# Fitting a minibinder around an arginine on a bacterial AIG2-like protein

An arginine sits in a loop of this target, just past a helix that ends in a histidine and a tryptophan. It offers a binder both a positive charge to pair with and a long, flat side chain to lean on. The target is a bacterial gamma-glutamylcyclotransferase AIG2-like domain-containing protein, and the starting design was an 89-residue helical minibinder.

Target sequence: MLYFAYGSNMDWEQMRQRCPSAKFVSIAKLKDYRFAIARTSHSRGCGSAGVLPQAGANVWGIVYEIDAKDFGPLDAAEDFVPGRGKNSYTRRECTVYADGDEGKTFLVSLYFPEVEENPPLPNAEYKRLIVGGARHWRLPQGYVVELERMKVAKDGKGRIRR

Starting binder: MRRFPGLSEAESERYFRRIERILRELERLRRELRRLDPEFAREVQEELDHAEEFKRQFLSERPEPRMVEHILRMAEEMLEEFRRRYRRR

Predicted starting complex, target first:
């Protein structure tokens, strides 16, 4: 089964620990979405990544192949329970483009946020996972530069109260 | 006797030589730029650090060929872009 990671699961060490079956397939582009800090992550105590519709924008990420049994740990990490009425993220299928080549498509699962109007800032550790993953997998340099501009909470906890 | 999902010794040797070449060329470029263009030298240093980290991963984990080929191809493309930028100075 194919999974598209655009957030902290781009960090290979985290991804291996969550999904031991994970194998790299390709970097890929999700068209007509933009990367954003979209909501609170209660488990991390800070704002967390999402993809938001935006014509002409792109989100880059990693396509992994994983065994179906490893979606349980991914769902748990994203606070998603199939069939539950309220989830922090919801897993859905989308088309992405291998290496940005629109002639090479993958049908992938990815997690969409329940969007908050004024999400808290991410912390520095969370940003390091995203940017480090983007660098490790060699996402396009212009995209990595944009991720590096992500603002973080000055005290490392964000502006939310737990 | 299959060598999947890992690398054969011959494949490992060829990939190791590509990594070493990338490191040597980036180190040379960083040294030439240090006084001439410090901002460019910092960009090259970042790429050098990334390549060194991958070398450590390669030696310790023997990653699968698709991962290795992807990372090395992208690193080689970046090196060539830096060389073109340097020649245009």

All structures and effects described here came from computation, and none from experiment. At each step, a script made one or more substitutions in the template, meaning the best design up to that point.

In the starting model, the binder's second helix met that arginine, the target's Arg138, through Glu47 and His50, and reached the target's Arg16 through Glu61. The third helix laid Arg66, Met67, His70 and Met74 across a surface that included the target's Trp12, Phe24, Val25, Ile27, Trp137 and Arg138.

## The salt bridges and the aromatic patch

The first step put methionine in place of the binder's Glu61, and the variant was predicted to bind less strongly. Glu61 had formed a salt bridge with the target's Arg16, whereas the variant could not be placed on the target with confidence. Methionine is uncharged, so losing that pairing was the likely cause.

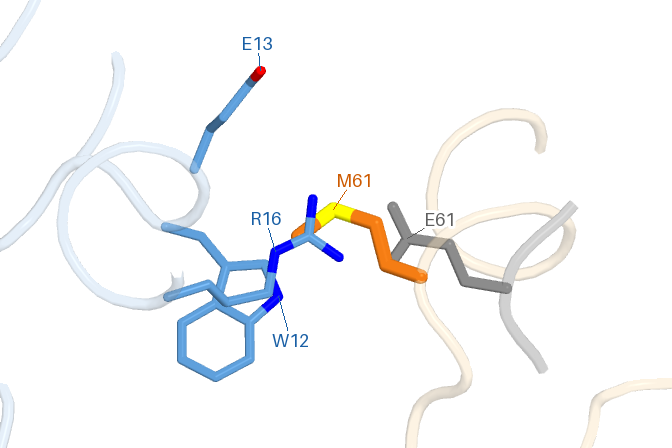
Methionine in place of Glu61, laid onto the earlier pose, with the old side chain gray, the new one orange and the target's Trp12, Glu13 and Arg16 blue. Here and below, any dashes link polar atoms that lie close in one sampled model; the text goes by what most predictions agree on, which may be fewer bonds.

Next came aspartate in place of Glu47, arginine in place of Gln57 and tyrosine in place of His70, and the predicted outcome was a loss. Glu47 had paired with the target's Arg138, and Gln57 had grazed Trp12 and His136. His70 had rested against Phe24, Ile27 and Trp137 while hydrogen bonding to the Trp137 backbone. No reliable pose emerged for the variant. A shorter acid, an added positive charge or a bulkier ring could each have been responsible.

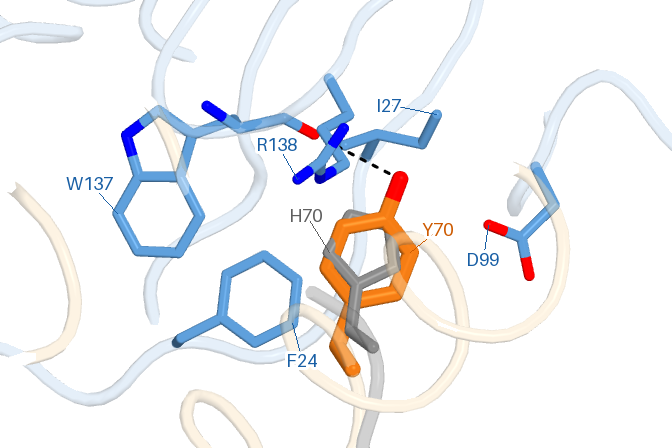
Tyrosine in place of His70, with the target's Phe24, Ile27, Asp99, Trp137 and Arg138.

With phenylalanine in place of Ile71, the modelled grip on the target was tighter than before. Isoleucine had only brushed the target's His136 and Arg138, but phenylalanine settled against both and against Trp137. Its broad ring probably suited these flat side chains better. The binder's Arg73 also gained a salt bridge with the target's Asp99, while His50 lost its packing against Arg135 and Arg66 its packing against Phe24. This variant became the template.

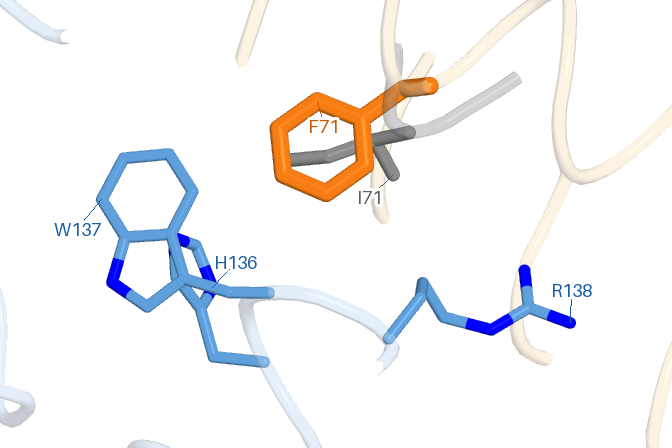
Phenylalanine in place of Ile71, with the target's His136, Trp137 and Arg138.

## The first helix and the face of the third

Glycine in place of Ile19 left the predicted affinity essentially unchanged. Neither residue made lasting contact with the target from this position in the binder's first helix. Glycine often destabilizes helices, but no clear cost showed here, and the template kept Ile19.

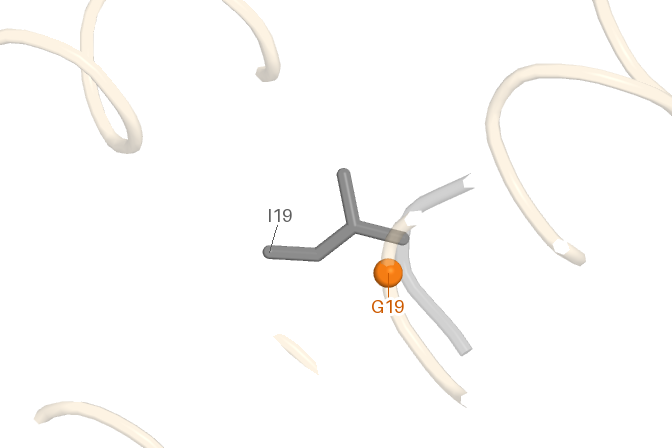
Glycine in place of Ile19, with no target residue close enough to draw.

With phenylalanine in place of Met74, computed binding was weaker than for the template. Both side chains lay against the target's Arg138, so the contacts did not explain the difference. The template retained methionine.

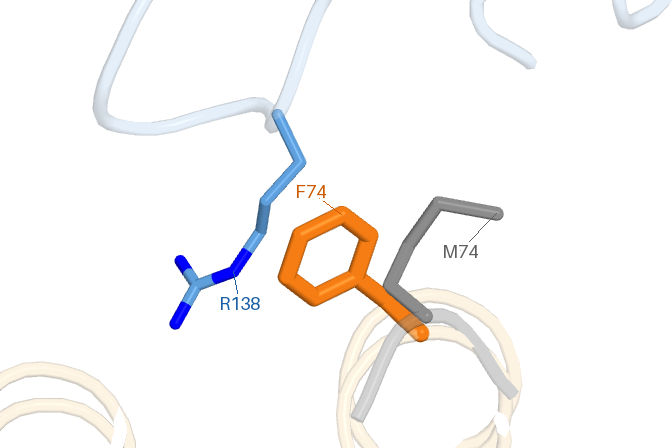
Phenylalanine in place of Met74, with the target's Arg138.

The variant with glutamate in place of Arg66 was expected to bind much less strongly. In this template, Arg66 made only glancing contact with the target's Phe24 and Val25, yet reversing its charge left the binding position uncertain. The nearby target surface, which includes the acidic Glu65, may have disfavored a negative side chain.

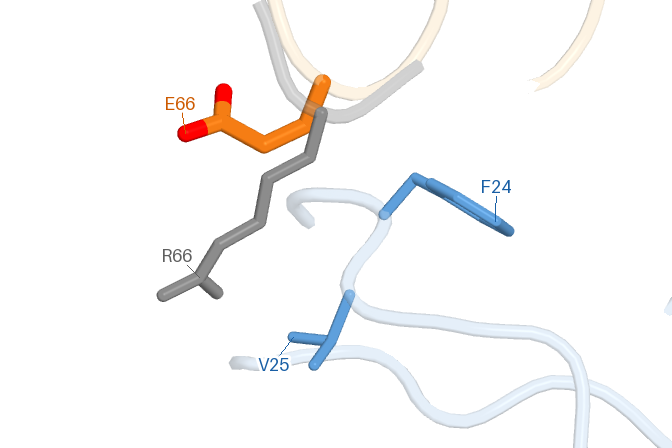
Glutamate in place of Arg66, with the target's Phe24 and Val25.

The next step combined leucine in place of Phe4, phenylalanine in place of Met74 and alanine in place of Met78, and the predicted result was an improvement. Position 74 leaned on the target's Arg138 as before. Positions 4 and 78 had no persistent target contact in either design, although Met78 had touched the target's Gln141 at the start.

Since Phe74 alone had fared worse on this same template, the gain depended on one or both of its companions. Alanine, about one helical turn away, might have made room for the ring, but no variant tested that separately. All three substitutions were carried forward.

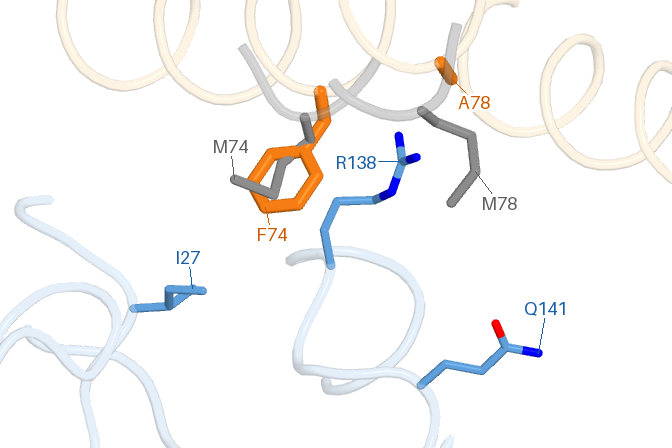
Phenylalanine in place of Met74 and alanine in place of Met78, with the target's Ile27, Arg138 and Gln141.

## Along the second helix

Valine in place of Phe54 made the predicted grip looser than before. Neither residue held a steady contact with the target, and the binder's His50 even gained a hydrogen bond to the target's Arg138. The cost may have been internal, since valine is smaller than phenylalanine and less comfortable in a helix.

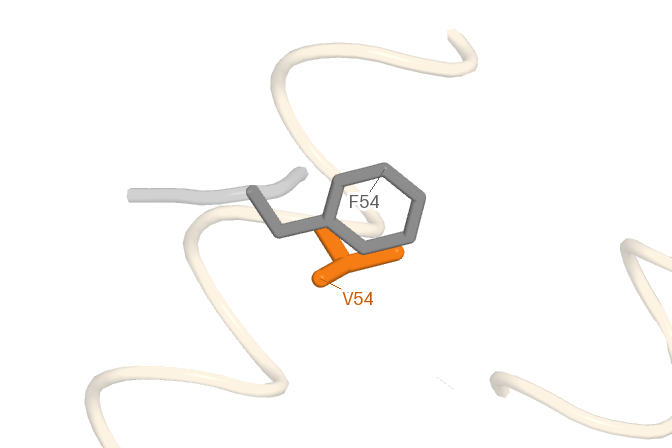
Valine in place of Phe54, with no target residue close enough to draw.

Isoleucine in place of Glu47 sharply decreased the binder's computed affinity. The glutamate had formed a salt bridge with the target's Arg138, and the variant had no dependable pose. A branched hydrocarbon cannot balance an arginine's charge, which suggested that this pairing helped hold the second helix in position.

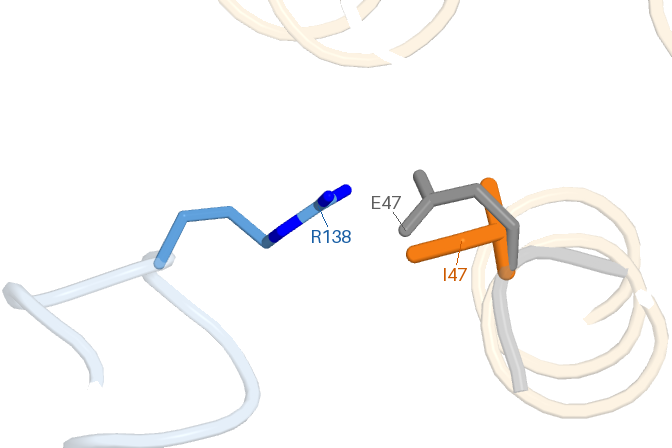
Isoleucine in place of Glu47, laid onto the earlier pose, with the target's Arg138.

With glutamate in place of Leu59, binding was predicted to be weaker than for the template. Neither side chain engaged the target consistently, so the contacts offered no explanation. None of these three second-helix substitutions was kept.

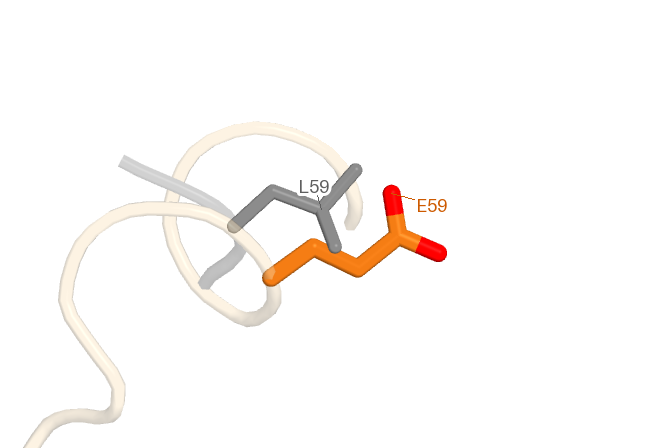
Glutamate in place of Leu59, with no target residue close enough to draw.

## The third helix and its approach to Arg138

A variant with tryptophan in place of Phe71, leucine in place of Arg73 and methionine in place of Phe74 was predicted to bind far less strongly. In the template, Phe71 had packed against the target's His136 and Trp137, Arg73 had paired with Asp99, and Phe74 had rested on Arg138. The variant's placement was too uncertain to read new contacts. Tryptophan may have been too large, and leucine could not form a salt bridge, but the three effects could not be separated.

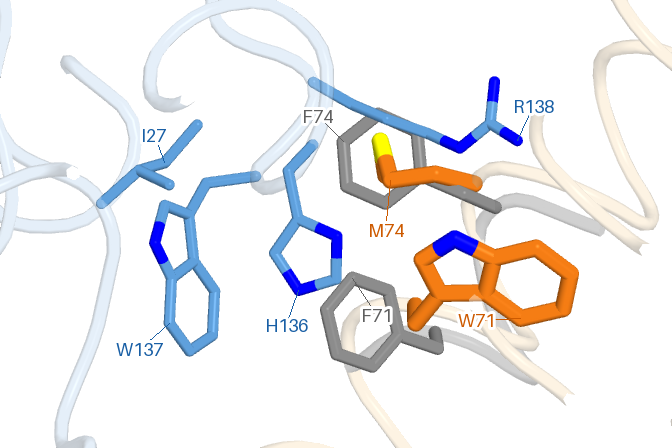
Tryptophan in place of Phe71 and methionine in place of Phe74, with the target's Ile27, His136, Trp137 and Arg138.

For leucine in place of the binder's Pro65, the computed outcome was an improvement. Neither residue had a sustained contact with the target, so the benefit was presumably indirect. Replacing the rigid proline at the start of the third helix may have let neighbors such as Arg66 and Met67 settle more favorably. This variant became the template.

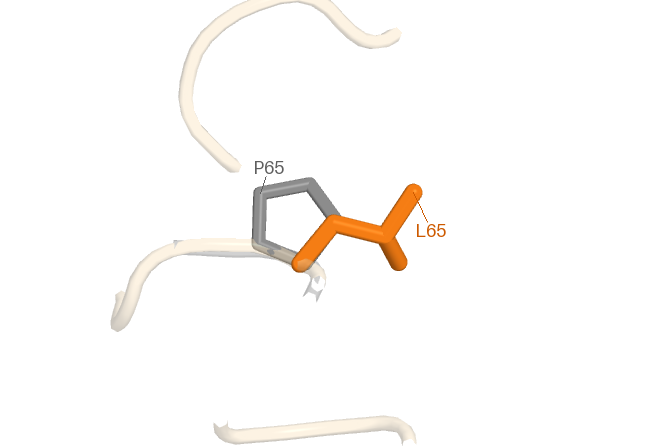
Leucine in place of Pro65, with no target residue close enough to draw.

Isoleucine in place of Glu47 was tried on the new template, and the predicted grip was far looser than before. Again, a design with a salt bridge to the target's Arg138 gave way to one with no trustworthy pose. Leu65 had apparently not made that charge pair dispensable.

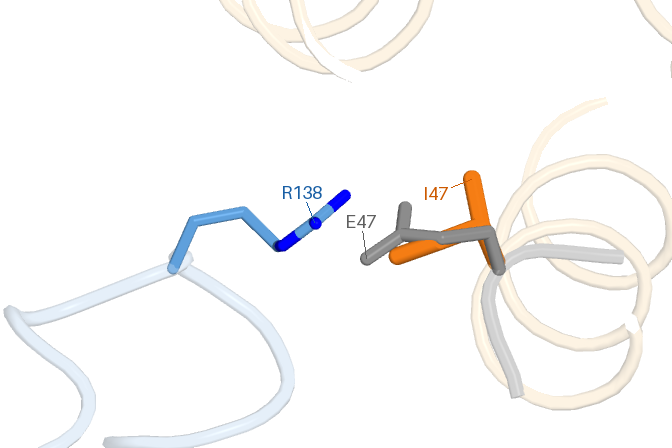
Isoleucine in place of Glu47 in the Leu65 template, laid onto the earlier pose, with the target's Arg138.

Proline in place of Phe74 greatly decreased the modelled affinity. Proline still touched the target's Arg138, and the binder's His50 gained hydrogen bonds to Arg138 and the His136 backbone. However, the binder's Glu53 lost its hydrogen bond to His136, and Arg73 lost its salt bridge with Asp99. Proline lacks the backbone hydrogen that a helix needs mid-span, so it probably distorted the third helix and shifted the interface.

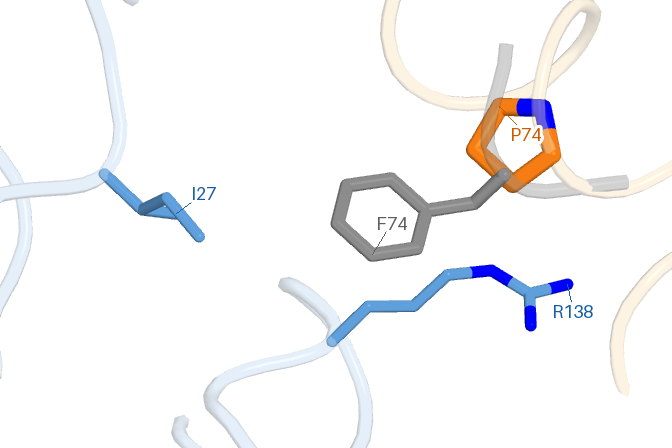
Proline in place of Phe74, with the target's Ile27 and Arg138.

## Behind the second helix's contacts

With valine in place of Phe54, now alongside Leu65, predicted binding was much weaker than for the template. Position 54 still had no steady target contact. This time, though, the binder's Glu53 lost its hydrogen bond to the target's His136, and Glu61 lost both its hydrogen bond to Trp12 and its salt bridge with Arg16. Together with the earlier valine result, this suggested that Phe54 supported the second helix.

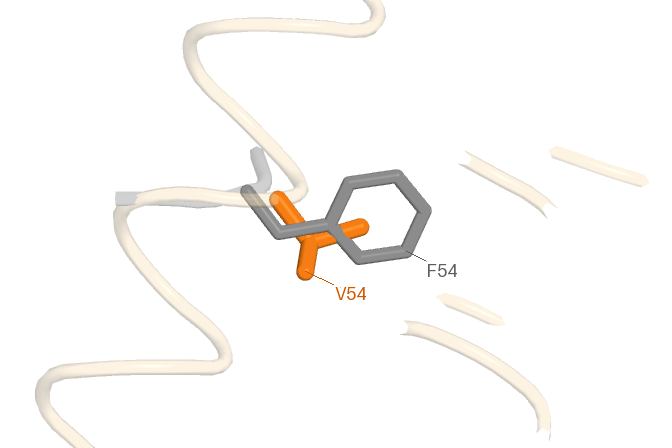
Valine in place of Phe54, with the old binder laid onto the new pose and no target residue close enough to draw.

The variant with glutamate in place of Leu59 was predicted to bind less strongly on this template too. Again, neither residue had a regular partner on the target. Leucine may have contributed to the binder's own packing, but the contacts left the cause open.

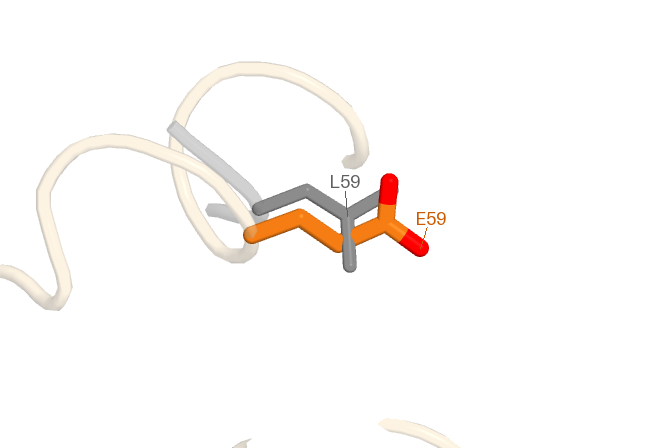
Glutamate in place of Leu59 in the Leu65 template, with no target residue close enough to draw.

## What the target wants from a binder

The best design overall carried Leu4, Leu65, Phe71, Phe74 and Ala78. It was predicted to bind far better than the starting design, with a confidently modelled interface.

Final binder: MRRLPGLSEAESERYFRRIERILRELERLRRELRRLDPEFAREVQEELDHAEEFKRQFLSERPELRMVEHFLRFAEEALEEFRRRYRRR

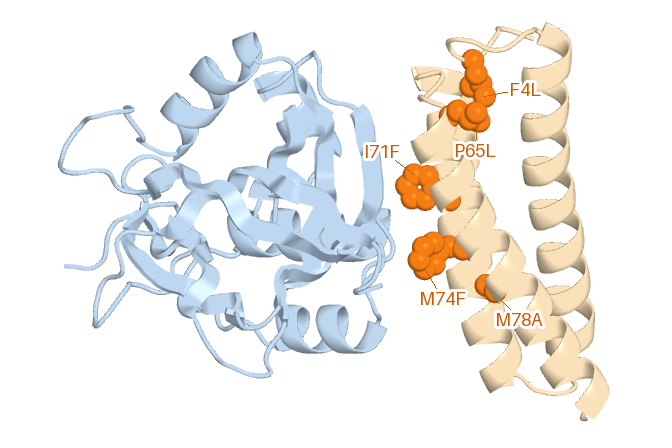
The final complex, with the target pale blue, the binder pale orange and the side chains that differ from the start as orange spheres.

The predictions favored surrounding the target's Arg138 with an acid and several rings. The binder's Glu47 supplied the salt bridge, while His50, Phe71 and Phe74 packed against the arginine. Phenylalanine at 71, which also reached His136 and Trp137, was favored over isoleucine. At 74, it was favored over methionine only in company with Leu4 and Ala78.

Elsewhere, the models favored complementary charges, pairing the binder's Glu61 with the target's Arg16, Arg66 with Glu65, and Arg73 with Asp99. The binder's Glu53 hydrogen bonded to His136. Its nonpolar Met67 covered the target's Trp12, Phe24 and Trp137, and His70 covered Phe24 and Ile27 while bonding to the Trp137 backbone. Of these binder positions, only 61 and 66 were tested singly.

The predictions argued against nonpolar replacements for the binder's Glu47 or Glu61, an acid at 66 and proline at 74. They also favored phenylalanine at 54 and leucine at 59 and 65, a reminder that residues with no steady hold on the target can still shape the modelled interface.